The surface this binder covers, on the GxxExxY protein from Candidatus Uhrbacteria, runs from a helix bearing aromatic side chains, across a beta strand, to a loop and helix where hydrophobic and positively charged residues mix. The binder is a helical miniprotein of 86 residues that meets it with its second and third helices. All structures and binding effects here come from computation rather than experiment.

Target sequence: MEELSNKADLSYEVVGACFEAYNEVGFGHREKIYYKAIAICLEKRGLTFIQQKRIPVFCHGKKVGDYLVDFLIGDQIILELKVGERFKLNDYKQLKSYLVSFNKPLGLLVRFGEDGVTYTRILPPIQTTPNS

Starting binder: MSKIEKIKKKALKRVKKVFKKGSKKSPRERLRILRKFQKSIKRELEKLIKKSKNEDDKEELFDILMFVDNILQQKIYKIEKEIEKQ

Backbone model:
Amino acid sequence: MEELSNKADLSYEVVGACFEAYNEVGFGHREKIYYKAIAICLEKRGLTFIQQKRIPVFCHGKKVGDYLVDFLIGDQIILELKVGERFKLNDYKQLKSYLVSFNKPLGLLVRFGEDGVTYTRILPPIQTTPNS
Amino acid sequence: MSKIEKIKKKALKRVKKVFKKGSKKSPRERLRILRKFQKSIKRELEKLIKKSKNEDDKEELFDILMFVDNILQQKIYKIEKEIEKQ
Repeated sequence: MEELSNKADLSYEVVGACFEAYNEVGFGHREKIYYKAIAICLEKRGLTFIQQKRIPVFCHGKKVGDYLVDFLIGDQIILELKVGERFKLNDYKQLKSYLVSFNKPLGLLVRFGEDGVTYTRILPPIQTTPNS
Repeated sequence: MSKIEKIKKKALKRVKKVFKKGSKKSPRERLRILRKFQKSIKRELEKLIKKSKNEDDKEELFDILMFVDNILQQKIYKIEKEIEKQ
């Protein structure tokens, strides 16, 4: 059995799970419903994930708060779900900062709207060697 | 025509060119070309957003980024589906 022969990347499977979740439950539901639907579809595809992954924020070694990401999938993809008519710049910027904070290679910002599912792939910035 | 409208039209012309460039290539090569272009144009537009000092301009440029990216991502997903079915 070719266990590691993978014709599709992880992001394709994750996007497929999002489309499946939306198609199964339809538009008009609270975000919590979609969150659970996505989890079921990810599980059905055999994907591992952590829901509501906590990202702590520190100032001089003291914790000042947390952010919660909707999904961390396969230890590689941070997924953020939005229900609404358009993406917002702050959501895009925030997911990009999560990629840096968690050192993850890919973000998926996914929107469930009346018009269907849209999504954008977010890559971390190209990093030069920092001085500090 | 405004500066931001010119940016949008230039970006869309570049999308049309990259679609033509890949039109006779294998699905995997088309995907490689489109993903490379997607990465490049998104970072270019991100830099313009970061440089902008006007918040209305930032939001308008972001809307262009999302519009261009949606066109690219729809094409990319279609090609990914072709590859999955092979």

What does R28L+I49F+E59R do to the starting design? In the binder, Arg28 has no lasting target contact, Ile49 rests against target Leu89, and Glu59 grazes the same leucine.

Result: The design ranks far worse, and it cannot be placed reliably on the target. With the swaps made together, the loss cannot be assigned to any one.

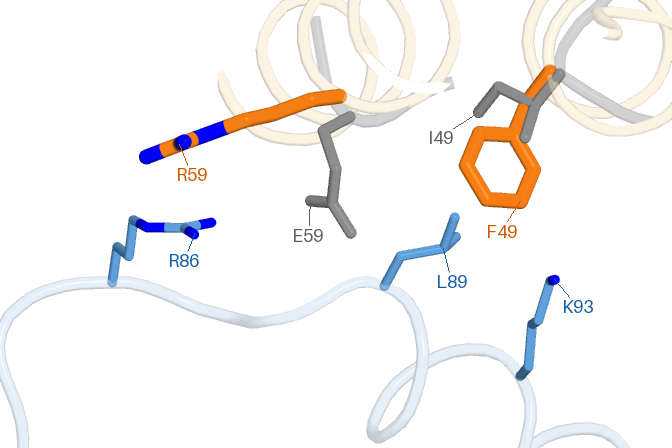
E59R and I49F laid onto the earlier pose near target Arg86, Leu89 and Lys93, with old side chains gray, new ones orange and target residues blue. The close-ups each come from a single predicted structure, whose polar contacts are dashed; only those that persist from model to model count as bonds in the text.

How does R43F+E59Y+E80I fare? Binder Arg43 hydrogen bonds to the backbone of target Pro124 and touches Ile126, while binder Glu59 and Glu80 meet target Leu89 and Tyr12 respectively.

Result: Predicted binding is much weaker. No dependable arrangement of the complex emerges, so there are no new contacts to explain why.

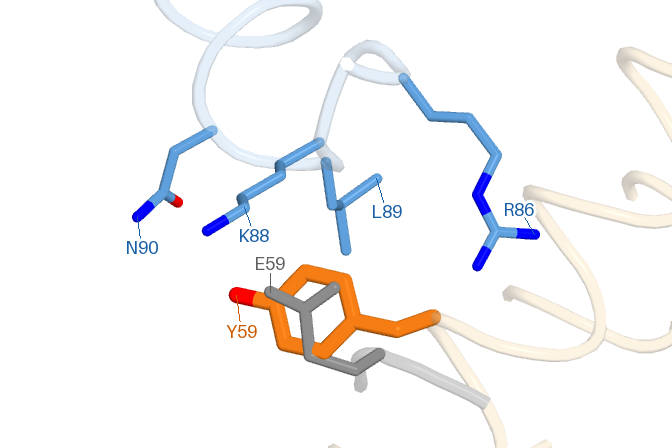
E59Y beside target Arg86, Lys88, Leu89 and Asn90.

What about K42N alone? Lys42, on the binder's second helix, hydrogen bonds to target Thr120 and the backbone of Arg121.

Result: This design ranks far lower. Asn42 keeps no steady hold on the target, probably because it is too short to reach the strand as lysine does.

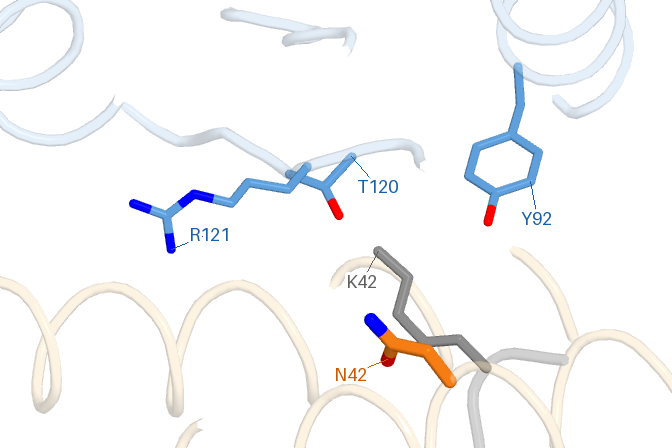
K42N with target Tyr92, Thr120 and Arg121.

On the binder's third helix, Gln73 lies against target Tyr119 and hydrogen bonds to it. What follows from Q73M?

Result: The design is predicted to bind much more weakly. Met73 touches target Tyr119 and Arg121, and its backbone bonds to Tyr119, but the side-chain hydrogen bond is gone. Nonpolar contact seems a poor substitute for an amide here.

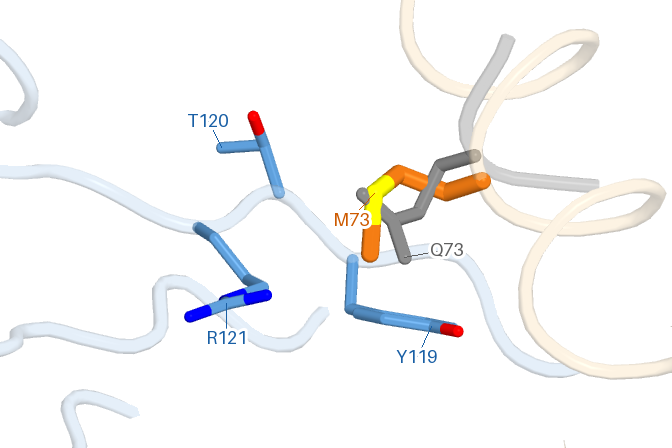
Q73M with target Tyr119, Thr120 and Arg121.

Binder Tyr77 sits against Tyr12, Val15 and Phe19 on a target helix. What happens with Y77L?

Result: It ranks far worse, with no trustworthy placement on the target. A plausible reason is that leucine, though hydrophobic, cannot cover this patch as a broad aromatic ring does.

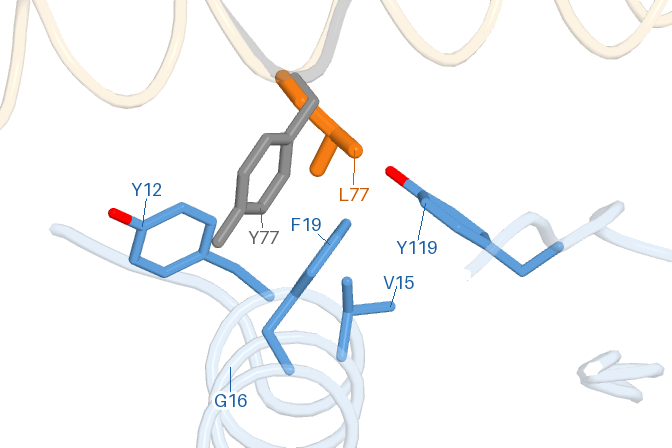
Y77L laid onto the earlier pose, with target Tyr12, Val15 and Phe19.

Where does N70T+Q73M+K81I land? Binder Asn70 brushes target Thr118, binder Gln73 bonds to target Tyr119, and binder Lys81 lies against target Tyr12.

Result: Far lower in rank than the start. Thr70 touches target Thr118 and Tyr119 and bonds to the latter's backbone, Met73 meets Tyr119 and Arg121, and Ile81 stays against Tyr12. Since Q73M is costly alone, it may be enough to explain the drop.

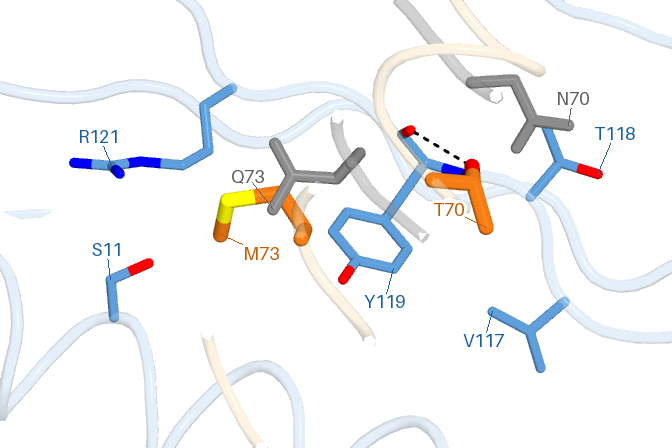
Q73M and N70T near target Thr118, Tyr119 and Arg121.

What should we expect of L65I+Q73R+E84R? Binder Leu65 touches target Tyr92, and binder Gln73 bonds to target Tyr119. Binder Glu84 rests on target Tyr12, near the target's similarly negative Glu13.

Result: Binding is predicted to be much weaker, and the binder's position is uncertain. Losing the amide at 73 may contribute, but the swaps cannot be judged separately here.

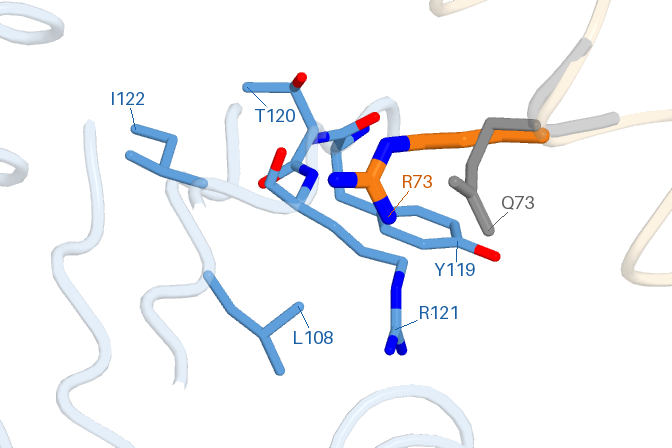
Q73R laid onto the earlier pose, near target Tyr119, Thr120 and Arg121.

Binder Glu46 leans on target Tyr92, hydrogen bonds to it and forms a salt bridge with target Lys96. How does E46L compare?

Result: The design ranks worse. Leu46 still touches Tyr92 but can make neither polar interaction, which suggests that the carboxylate matters beyond the space it fills.

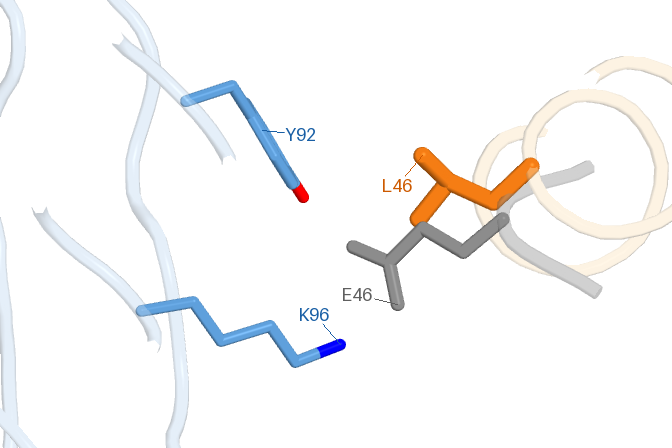
E46L with target Tyr92 and Lys96.

What does I49S change, given that binder Ile49 rests against target Leu89?

Result: The design is predicted to bind much more weakly. Ser49 hardly reaches Leu89, and a small polar side chain probably leaves that hydrophobic residue poorly covered.

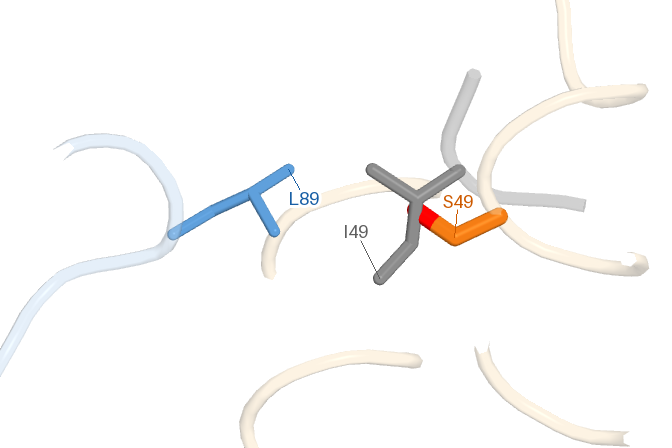
I49S beside target Leu89.

How does Q73W fare, with a large ring replacing the binder glutamine that bonds to target Tyr119?

Result: It ranks far lower. Trp73 spreads over target Tyr119, Thr120 and Arg121, but the glutamine's hydrogen bond disappears, as does the one from binder Lys42 to Thr120. The bulk appears to disturb polar contacts along the strand.

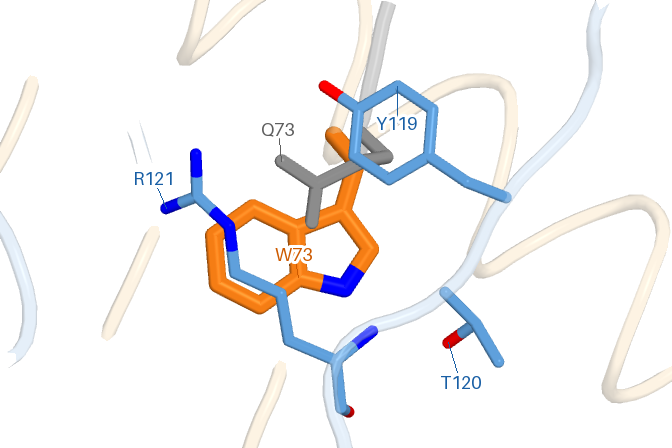
Q73W with target Tyr119, Thr120 and Arg121.

And E84R by itself? Binder Glu84 touches target Tyr12 and sits close to the negative charge of target Glu13.

Result: This design is predicted to bind more tightly and becomes the best design so far. Arg84 keeps the Tyr12 contact, forms a salt bridge with target Asp9 and hydrogen bonds to the backbone of target Ala8. Turning repulsion into attraction is the likely gain. The earlier loss with L65I+Q73R+E84R therefore probably comes from the companion swaps.

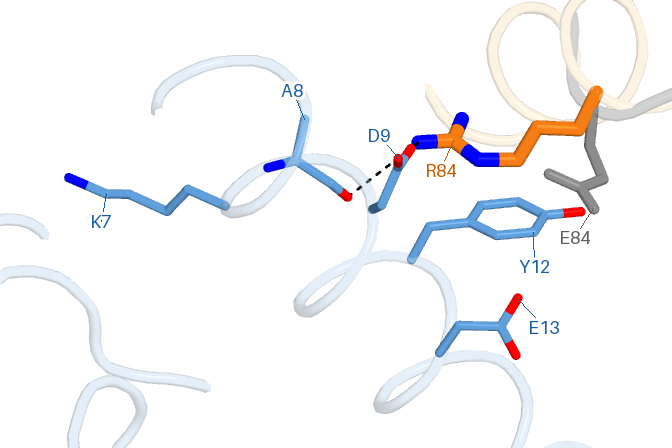
E84R among target Ala8, Asp9, Tyr12 and Glu13.

With Arg84 carried forward, what does L45F+F67E+Q73N do? Binder Leu45 and Phe67 have no steady target contact, while binder Gln73 bonds to target Tyr119 and now touches Arg121 as well.

Result: The design ranks higher and is the new best design so far. Asn73 lies against Tyr119, with hydrogen bonds involving its own backbone and the tyrosine's. The shorter amide may fit the strand more closely. However, Phe45 and Glu67, though still off the interface, could affect the binder's fold, so no single swap earns the credit.

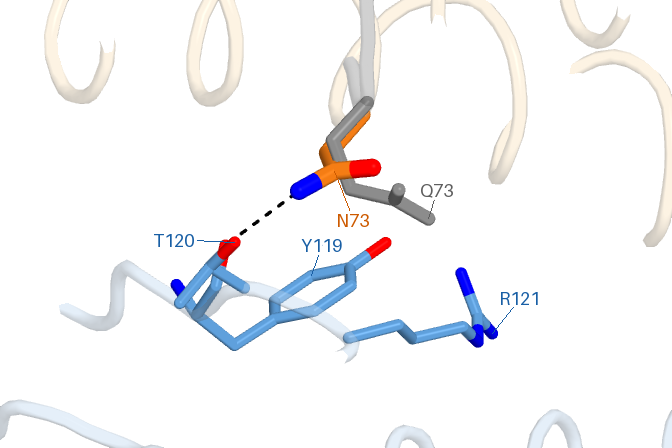
Q73N with target Tyr119, Thr120 and Arg121.

Building on that design, what comes of G22A+S26G+N70D? Binder Gly22, in the first helix, and Ser26, in a loop, make no regular target contact, while binder Asn70 rests against target Thr118.

Result: The ranking is about the same, and the swaps are not kept. Asp70 still touches Thr118, and binder Gln74 gains a hydrogen bond to the backbone of target Val117. Aspartate's similar shape may be why it is tolerated.

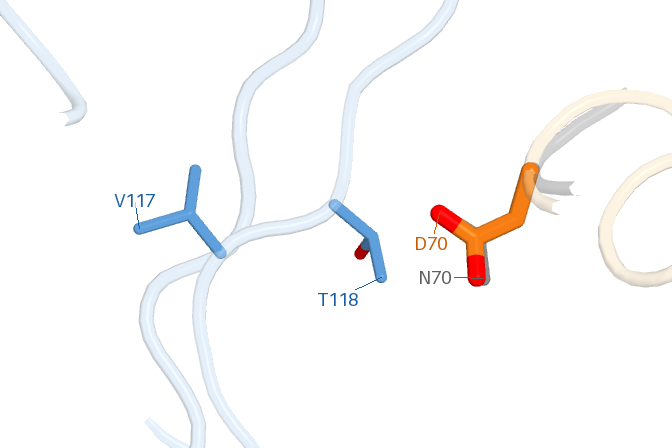
N70D beside target Val117 and Thr118.

In the best design so far, binder Leu65 no longer touches the target consistently. What is the effect of L65M?

Result: Predicted binding is essentially unchanged, so leucine stays. Met65 reaches target Tyr92, but this contact seems to add little, perhaps because other binder residues already cover that ring.

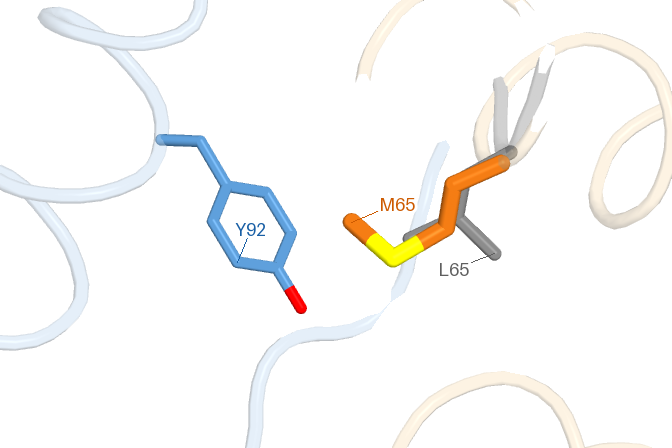
L65M beside target Tyr92.

Binder Asp63 forms a salt bridge with Arg86 in a target loop. What happens when D63N removes its charge?

Result: The design ranks about level and is not carried forward. Asn63 only skims target Arg86 and Phe87. The bridge appears dispensable, as salt bridges often are when water competes for both partners.

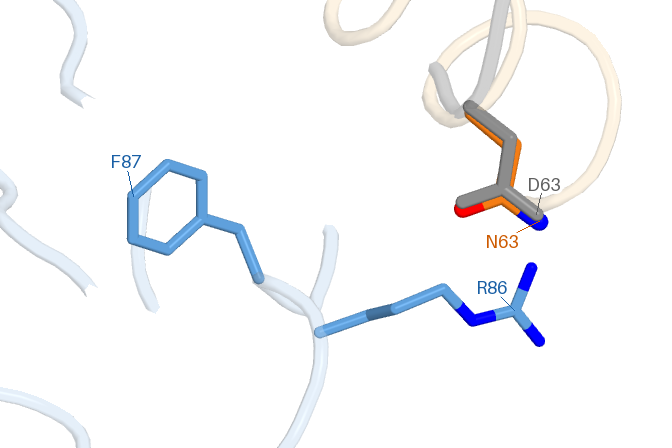
D63N with target Arg86 and Phe87.

How does K58L+N73Q+Y77M compare? Binder Lys58 grazes target Leu89, binder Asn73 bonds to target Tyr119, and binder Tyr77 covers target Tyr12, Val15 and Phe19.

Result: It ranks far worse. Leu58 remains marginal and Gln73 still bonds to Tyr119, but Met77 reaches only Phe19, and binder Lys81 loses contact with Tyr12. Uncovering the aromatic patch is a likely cause, though the return to glutamine may also count.

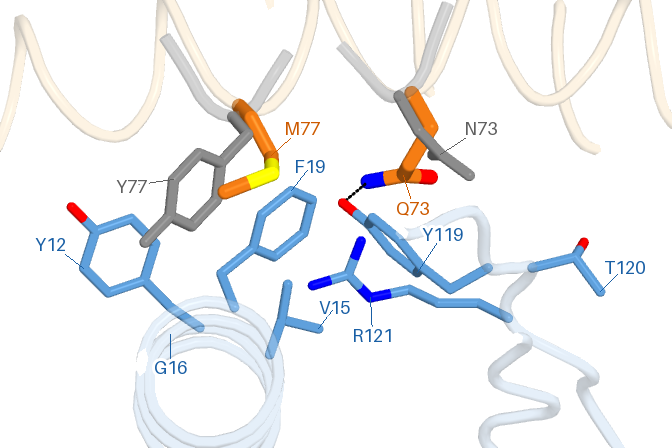
Y77M and N73Q with target Tyr12, Val15, Phe19 and Tyr119.

What about I49M+N70S+Y77E? Binder Ile49 meets target Leu89, binder Asn70 meets target Thr118, and binder Tyr77 lies on the patch around target Val15.

Result: Much weaker binding is predicted. Met49 keeps Leu89, while Ser70 scarcely reaches Thr118. Glu77 leaves the patch to bond with target Tyr119, and binder Asn73 and Lys81 also lose interactions. A charged group in place of a ring on a hydrophobic surface is the probable problem, although it is not isolated here.

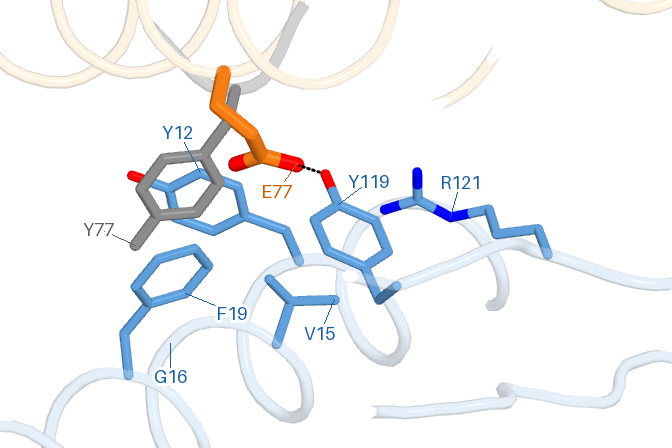
Y77E with target Tyr12, Val15, Phe19 and Tyr119.

Ile71, on the binder's third helix, has no lasting contact with the target. What does I71L do?

Result: The ranking hardly moves, and isoleucine stays. Leu71 is also off the interface, where so conservative a swap presumably alters little.

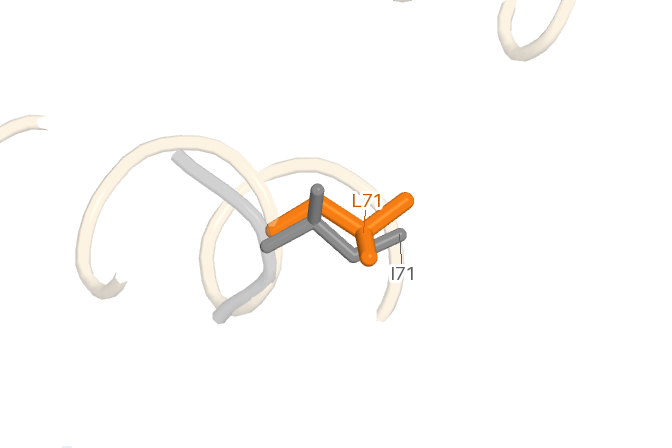
I71L, with no target residue close enough to be drawn.

The best design overall carries L45F+F67E+Q73N+E84R. It ranks far better than the start, and its interface is predicted with confidence.

Final binder: MSKIEKIKKKALKRVKKVFKKGSKKSPRERLRILRKFQKSIKREFEKLIKKSKNEDDKEELFDILMEVDNILNQKIYKIEKEIRKQ

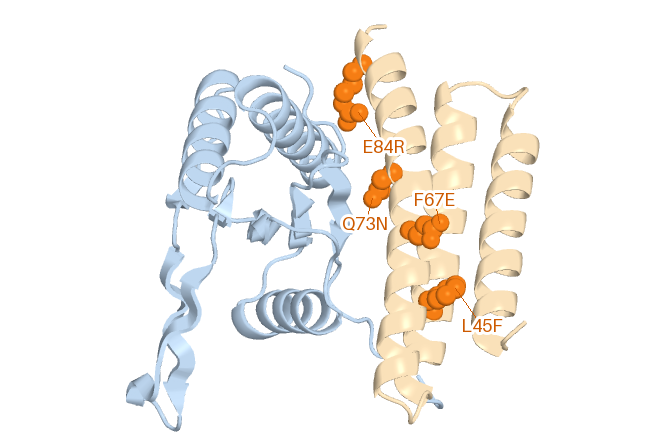
The whole final complex, with the target pale blue, the binder pale orange and side chains that differ from the start as orange spheres.

So what does this target want from a binder? The predictions favor hydrophobic cover on both sides of the site. On one side, binder Tyr77 spans target Tyr12, Val15 and Phe19, and every design lacking that ring ranks far lower. On the other, binder Ile49 covers target Leu89. Binder Phe62 and Met66 sit nearby against target Phe87 and Tyr92, though no swap tests them.

The predictions also favor polar side chains of suitable length and charge. Binder Lys42 reaches target Thr120 and Arg121, binder Glu46 pairs with target Tyr92 and Lys96, and binder Arg84 complements the acidic surface around target Asp9 and Glu13. Binder position 73 does best with an amide against target Tyr119, the top design having asparagine there together with Phe45 and Glu67.

In the binder, the predictions argue against a short side chain at 42, a nonpolar one at 46, a small polar one at 49, a bulky or hydrophobic one at 73, loss of the ring at 77 and a negative charge at 84. Conservative swaps at 63, 65 and 71 make little predicted difference, so a contact gained or lost on the model is not by itself a guide to how a design will rank.